Mutations in a minibinder designed against a molybdopterin synthase sulfur carrier subunit

Target, from Planctomycetia (possibly one domain of the protein): MTGSGTVTVLFFAAARDAAGTAQLQLPVPEKVTLAQIQQQVLRHAGGLQPLQSLLLWAVNNQYALPATTVQPGDTVACFPPVSGG

Starting binder, 69 residues: SEEAARDYVEFLAGLSPDAALRFLITMAETGRARDARIIAERYLRDVRDLPPRHRRRVEALVERYRHAQ

Backbone model:
């Protein structure tokens, strides 16, 4: 798509180990939700699927929820949970 | 986990004080208060060079959420 860019997804700690990579570049239309990014990440990095509901996400260094809008040039960070409960 | 808490602390240590505090507050206010408190406690213990005003703000967050489930 003309003018569309990418979103960089960074993986930390056990999420990096499960993903098998420290980062992923995703092609992104002008407007998507973090939920859509999460779905694409799980398709590309299936090792994350057992952690799916436990993962924590940030967009541009701010803690984010699935409804958050994500656009080209954004950085998404993916972390494992820290508490056992 | 404890390993995950260390990686969060390294991430937060790379942010400005205001950004790190905002991250923790938003995490706490949106349903992860226990995680936010655990991370904040480890951040206070592991990062020795925190500006005093920033340290006090993180300590206040820990106190605010000390009974979080």

The site on the target comprised strand residues Phe12, Leu56, Ala58 and Phe79, helical residues Arg16, Asp17, Ser53 and Leu54, and loops carrying Ala13, Leu55, Asn61 to Tyr63, Leu65 and Pro80 to Gly84. All structures and effects described here were computed, not measured, with each outcome drawn from a comparison of predicted interfaces. Every mutant was made from the best design so far, called the template, and judged against it. The starting binder was the first template.

The double mutant Ser1Asp and Leu15Pro ranked about the same as the template and was not kept. Both positions lay in binder loops. Asp1 preserved the hydrogen bond from Ser1 to target Val82, which ran between backbones and needed no particular side chain. Pro15 rested against target Asn61 as the leucine had. Binder Tyr8 lost touch with target Leu56, at no evident cost.

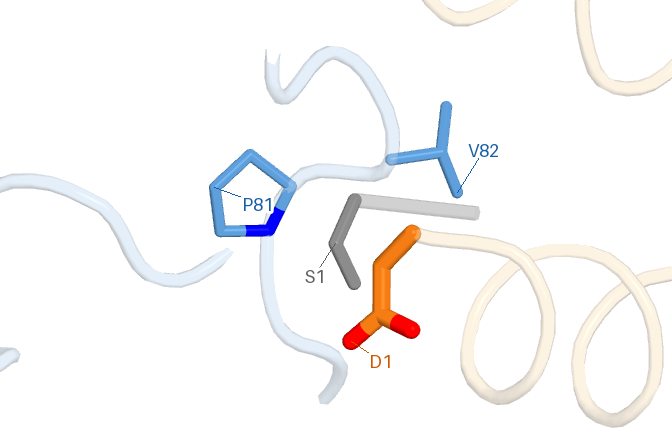
Ser1Asp beside target Pro81 and Val82, with the old side chain in gray, the new one in orange and target residues in blue. Throughout, dashed lines are the polar contacts of just the one model drawn; the text counts only contacts that most of the models share.

Asp7Glu together with Tyr8Arg, both in the binder's first helix, was computed to be unfavorable. Asp7 had lain against target Ala13 and hydrogen-bonded to its backbone. Tyr8 had packed against target Leu56, Phe79 and Val82, with a hydrogen bond to the backbone of Pro80. The mutant could not be placed reliably on the target, and this pair alone did not show which mutation was responsible.

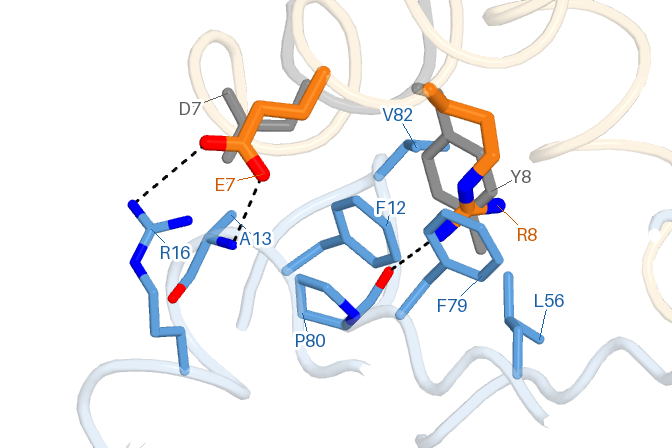
Tyr8Arg and Asp7Glu with target Ala13, Arg16, Leu56, Phe79, Pro80 and Val82.

Ala4Phe, in the first helix, left the modelled interface essentially unchanged and was set aside. The alanine had only grazed target Ala13 and Pro80 to Val82, whereas the phenyl ring packed against Pro80, Pro81 and Val82. Meanwhile target Ser83 lost its hydrogen bonds with binder Asp35 and its contact with binder Ile38. The added nonpolar packing may have been offset by those losses.

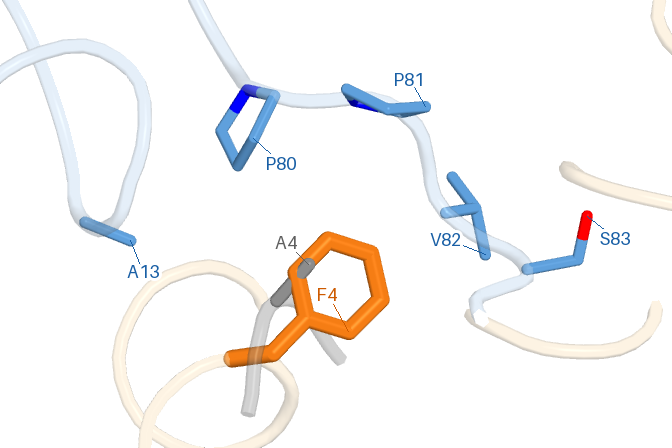
Ala4Phe with target Ala13, Pro80, Pro81, Val82 and Ser83.

Phe11Lys was strongly disfavored by the calculation. In the template, this first-helix ring sat against target Asn61 and Phe79; with lysine, no dependable binding geometry emerged. A flexible, charged chain was probably a poor substitute for a flat, nonpolar partner to the target's phenylalanine.

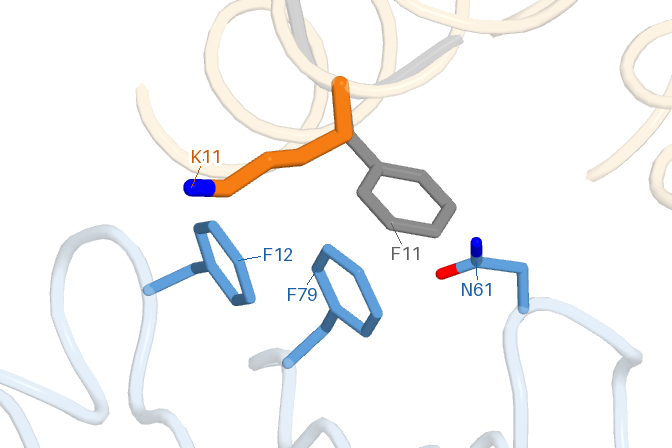
Phe11Lys laid onto the template's pose, with target Phe12, Asn61 and Phe79.

Tyr8Arg on its own ranked worse, and its placement on the target was uncertain. It was thus sufficient to produce a setback like that of the earlier pair with Asp7Glu. Arginine would bring a positive charge among target Leu56, Phe79 and Val82, whose hydrocarbon side chains could offer little compensation for the water it shed.

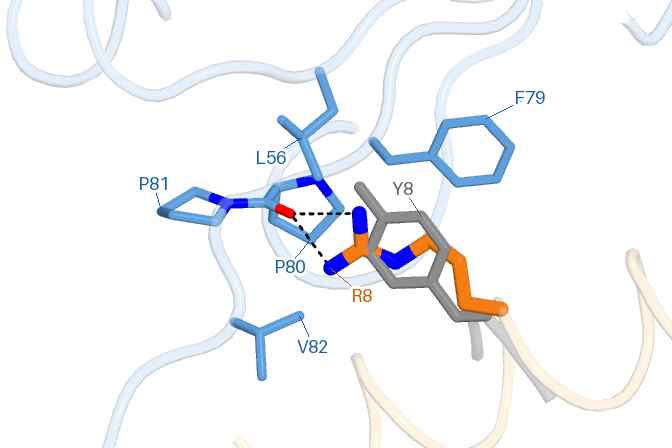
Tyr8Arg with target Leu56, Phe79, Pro80, Pro81 and Val82.

With Phe23Leu, in the binder's second helix, the modelled interface deteriorated sharply. Phe23 had packed against target Gln62 and Tyr63, and the mutant had no well-defined pose. Since leucine is also hydrophobic, the position seemed to need something more, perhaps the reach or flat face of a ring.

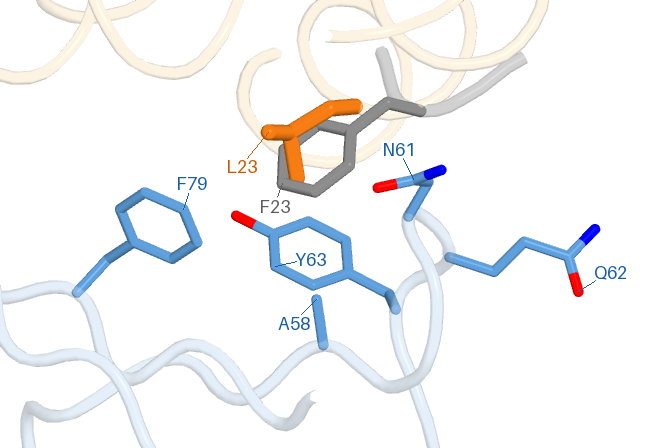
Phe23Leu with target Ala58, Asn61, Gln62, Tyr63 and Phe79.

Phe11Asn was expected to reduce affinity greatly. Nothing could be traced in place of the ring's contacts with target Asn61 and Phe79, because the complex was not predicted with confidence. A short, neutral amide had now fared as badly as lysine, suggesting that the common problem was the loss of a large nonpolar surface.

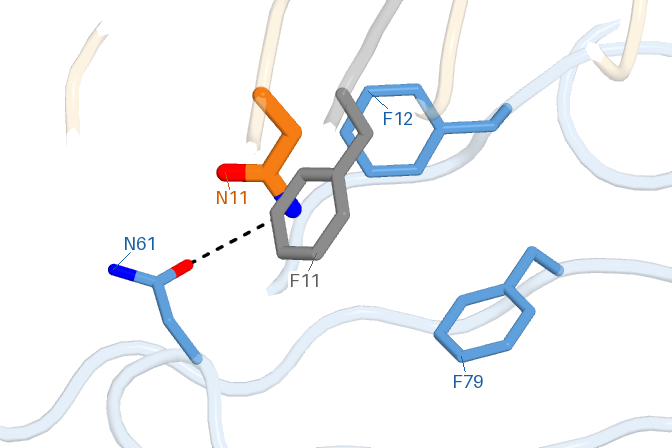
Phe11Asn with target Phe12, Asn61 and Phe79.

Met27Asn, in the second helix, ranked far worse. The methionine had leaned on target Tyr63, and the mutant yielded no trustworthy arrangement. Methionine's long, polarizable chain suits an aromatic ring, and the shorter, polar asparagine presumably could not cover that surface.

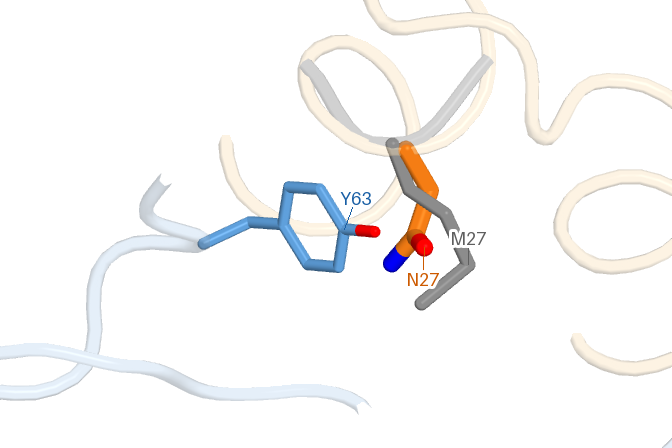
Met27Asn laid onto the template's pose, with target Tyr63.

Asp7Glu alone was computed to be highly favorable and became the new template. Glu7 kept the packing against target Ala13 and the hydrogen bond to its backbone, and added a salt bridge with target Arg16. Binder Tyr8 lost its contact with target Leu56. The extra methylene plausibly let the carboxylate serve the backbone and the arginine together more comfortably. This benefit had been masked when Tyr8Arg was present.

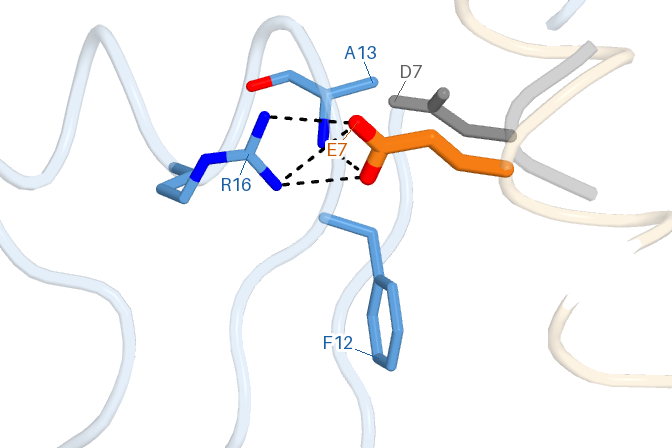
Asp7Glu with target Phe12, Ala13 and Arg16.

Combining Leu15Phe with Ile39Lys made the modelled interface deteriorate severely. Binder Leu15 had touched target Asn61 from a loop, and Ile39, in the third helix, had packed against target Val82. No reliable pose remained. The larger ring might have crowded the asparagine, or the lysine might have spoiled a nonpolar contact, but the two effects could not be separated.

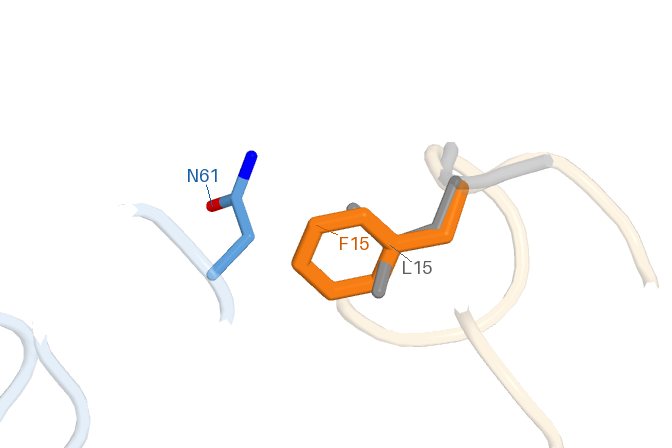
Leu15Phe laid onto the template's pose, with target Asn61.

The calculation strongly disfavored Glu7Phe paired with Arg32Phe. Binder Glu7 had engaged target Ala13 and Arg16, while Arg32, in the loop after the second helix, had lain against target Leu56. The mutant's position on the target was unresolved. Phenylalanine can supply neither side-chain hydrogen bonds nor a salt bridge, a likely handicap, though neither mutation could be blamed individually.

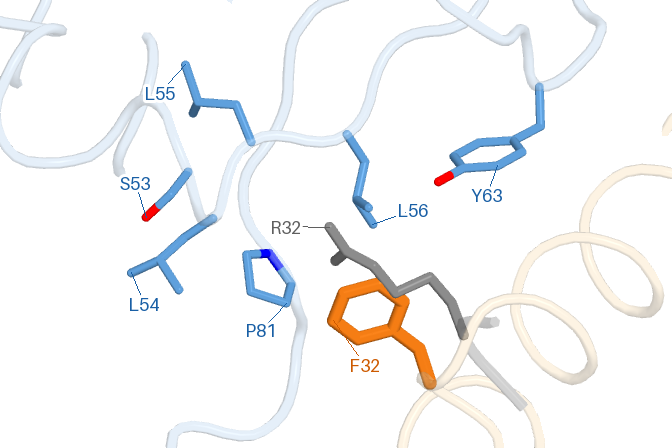
Arg32Phe with target Ser53, Leu54, Leu55, Leu56, Tyr63 and Pro81.

Glu7Pro with Phe23Ile also ranked far worse, again without a credible pose. Proline removed the carboxylate that had met target Ala13 and Arg16, and could have distorted the first helix. Isoleucine removed the ring that had met target Gln62 and Tyr63. The result agreed with Phe23Leu, although either mutation might have accounted for it.

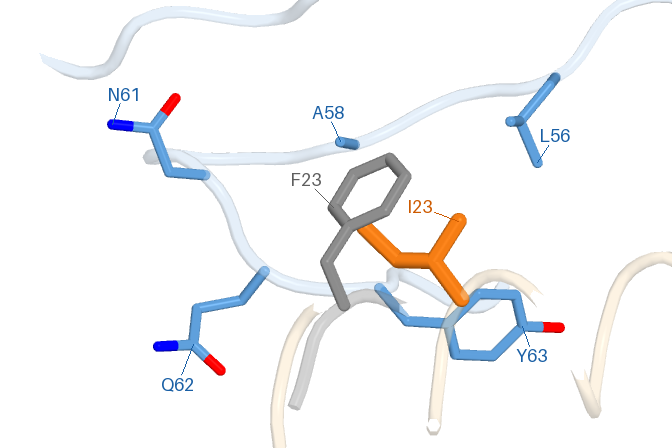
Phe23Ile with target Leu56, Ala58, Asn61, Gln62 and Tyr63.

Ala5Gly, in the first helix, was computed to be roughly neutral, and the template stayed. Like alanine, glycine made only glancing contact with target Val82. Binder Tyr8 regained target Leu56 but lost its hydrogen bond to Pro80, and binder Phe23 picked up target Ala58. The alanine's methyl group apparently contributed little.

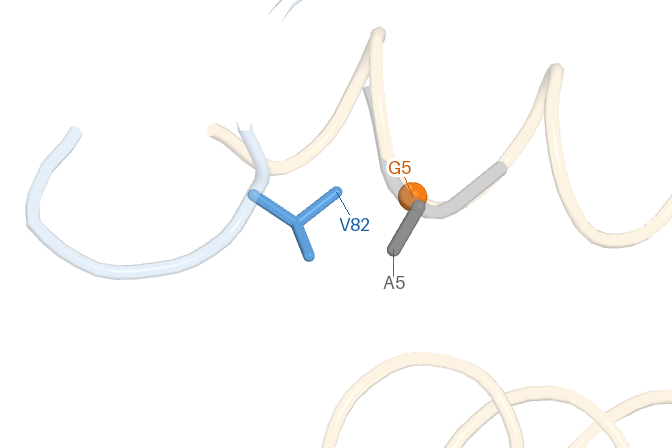
Ala5Gly with target Val82.

Ala5Leu was expected to enhance affinity and was carried forward alongside Glu7. Where alanine had scarcely reached target Val82, leucine packed against it. Taken with the glycine result, this suggested unfilled space next to the valine that a longer nonpolar side chain could occupy.

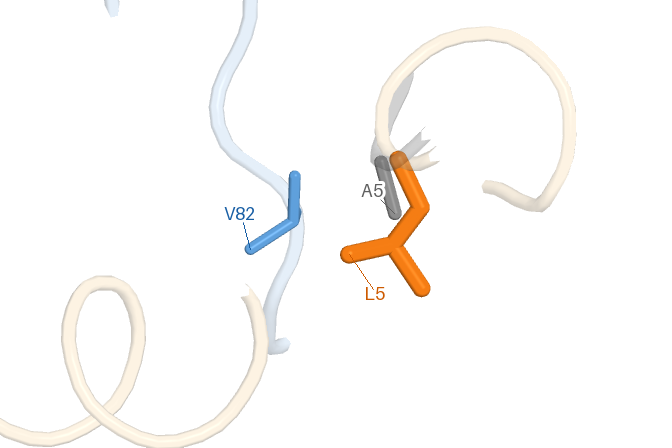
Ala5Leu with target Val82.

Glu7Asp with Arg32Ser was computed to be very unfavorable. In this template, binder Arg32 had hydrogen-bonded to the backbone of target Ser53, Leu54 and Leu55 and packed against Leu56; serine made no consistent contact with the target. Also lost were the contacts of binder Met27 with target Leu56, binder Thr30 with target Leu65, and binder Ile38 with target Val82. Asp7 still held target Ala13 and the salt bridge with Arg16, and additionally touched Phe12. The contact changes pointed toward the missing arginine, but the mutant also reversed a large earlier gain, so both mutations may have mattered. It showed too that aspartate could reach target Arg16, so the mere presence of that salt bridge did not fully explain the preference for glutamate.

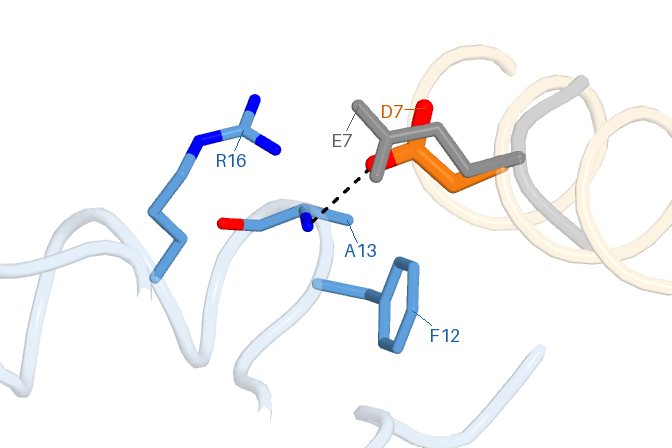
Glu7Asp with target Phe12, Ala13 and Arg16.

Tyr8Ala together with Thr30Asn was favored by the calculation and became the template. Ala8 only brushed target Phe79 and Val82, giving up the tyrosine's packing and its hydrogen bond to Pro80. Asn30, in a binder loop, lay against target Leu65 as the threonine had. Elsewhere, binder Phe23 gained target Ala58 and binder Asp35 gained a hydrogen bond to the backbone of target Val82, while binder Arg32 lost its bond to target Ser53. Removing the bulky ring may have let the binder settle differently, but the contacts did not clearly explain the gain, and neither mutation was tested alone. The tyrosine was evidently dispensable in this setting, so the trouble with Tyr8Arg more likely came from what arginine introduced.

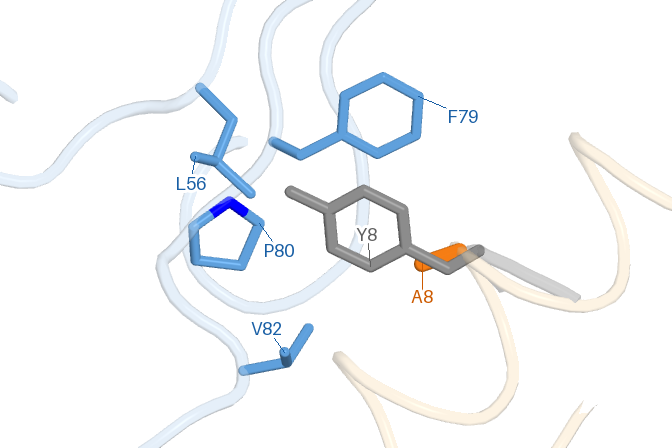
Tyr8Ala with target Leu56, Phe79, Pro80 and Val82.

The best design overall carried Ala5Leu, Asp7Glu, Tyr8Ala and Thr30Asn. It ranked far better than the starting binder, and its interface was predicted with confidence.

Final binder: SEEALREAVEFLAGLSPDAALRFLITMAENGRARDARIIAERYLRDVRDLPPRHRRRVEALVERYRHAQ

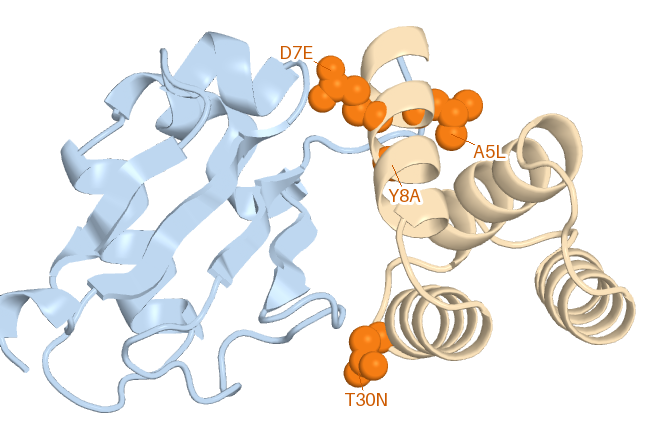
The whole final complex, with the target in pale blue, the binder in pale orange and the side chains that differ from the start as orange spheres.

For this target, the predictions favored a nonpolar center made of binder Phe11 against target Asn61 and Phe79, binder Phe23 against target Ala58 and Asn61 to Tyr63, and binder Met27 against target Leu56 and Tyr63. These positions appeared to need aromatic rings at 11 and 23 and a long hydrophobic chain at 27. Around target Val82, the calculations preferred leucine at binder position 5, with Ile38 and Ile39 retained and Asp35 hydrogen-bonding to the target's Val82 and Ser83.

At the edges, the predictions favored glutamate at binder position 7, facing target Arg16 and the backbone of Ala13. Binder Glu3 also paired with that arginine in the final model, though it lay near the like charge of target Asp17. Arginine at binder position 32, reaching the backbone of target Leu54, looked worth keeping, although it was only ever replaced in double mutants. Alanine at 8 and asparagine at 30 were supported as a pair. The changes to avoid, by these calculations, were polar or charged replacements for the central hydrophobic residues, aliphatic replacements for Phe23, and arginine at binder position 8.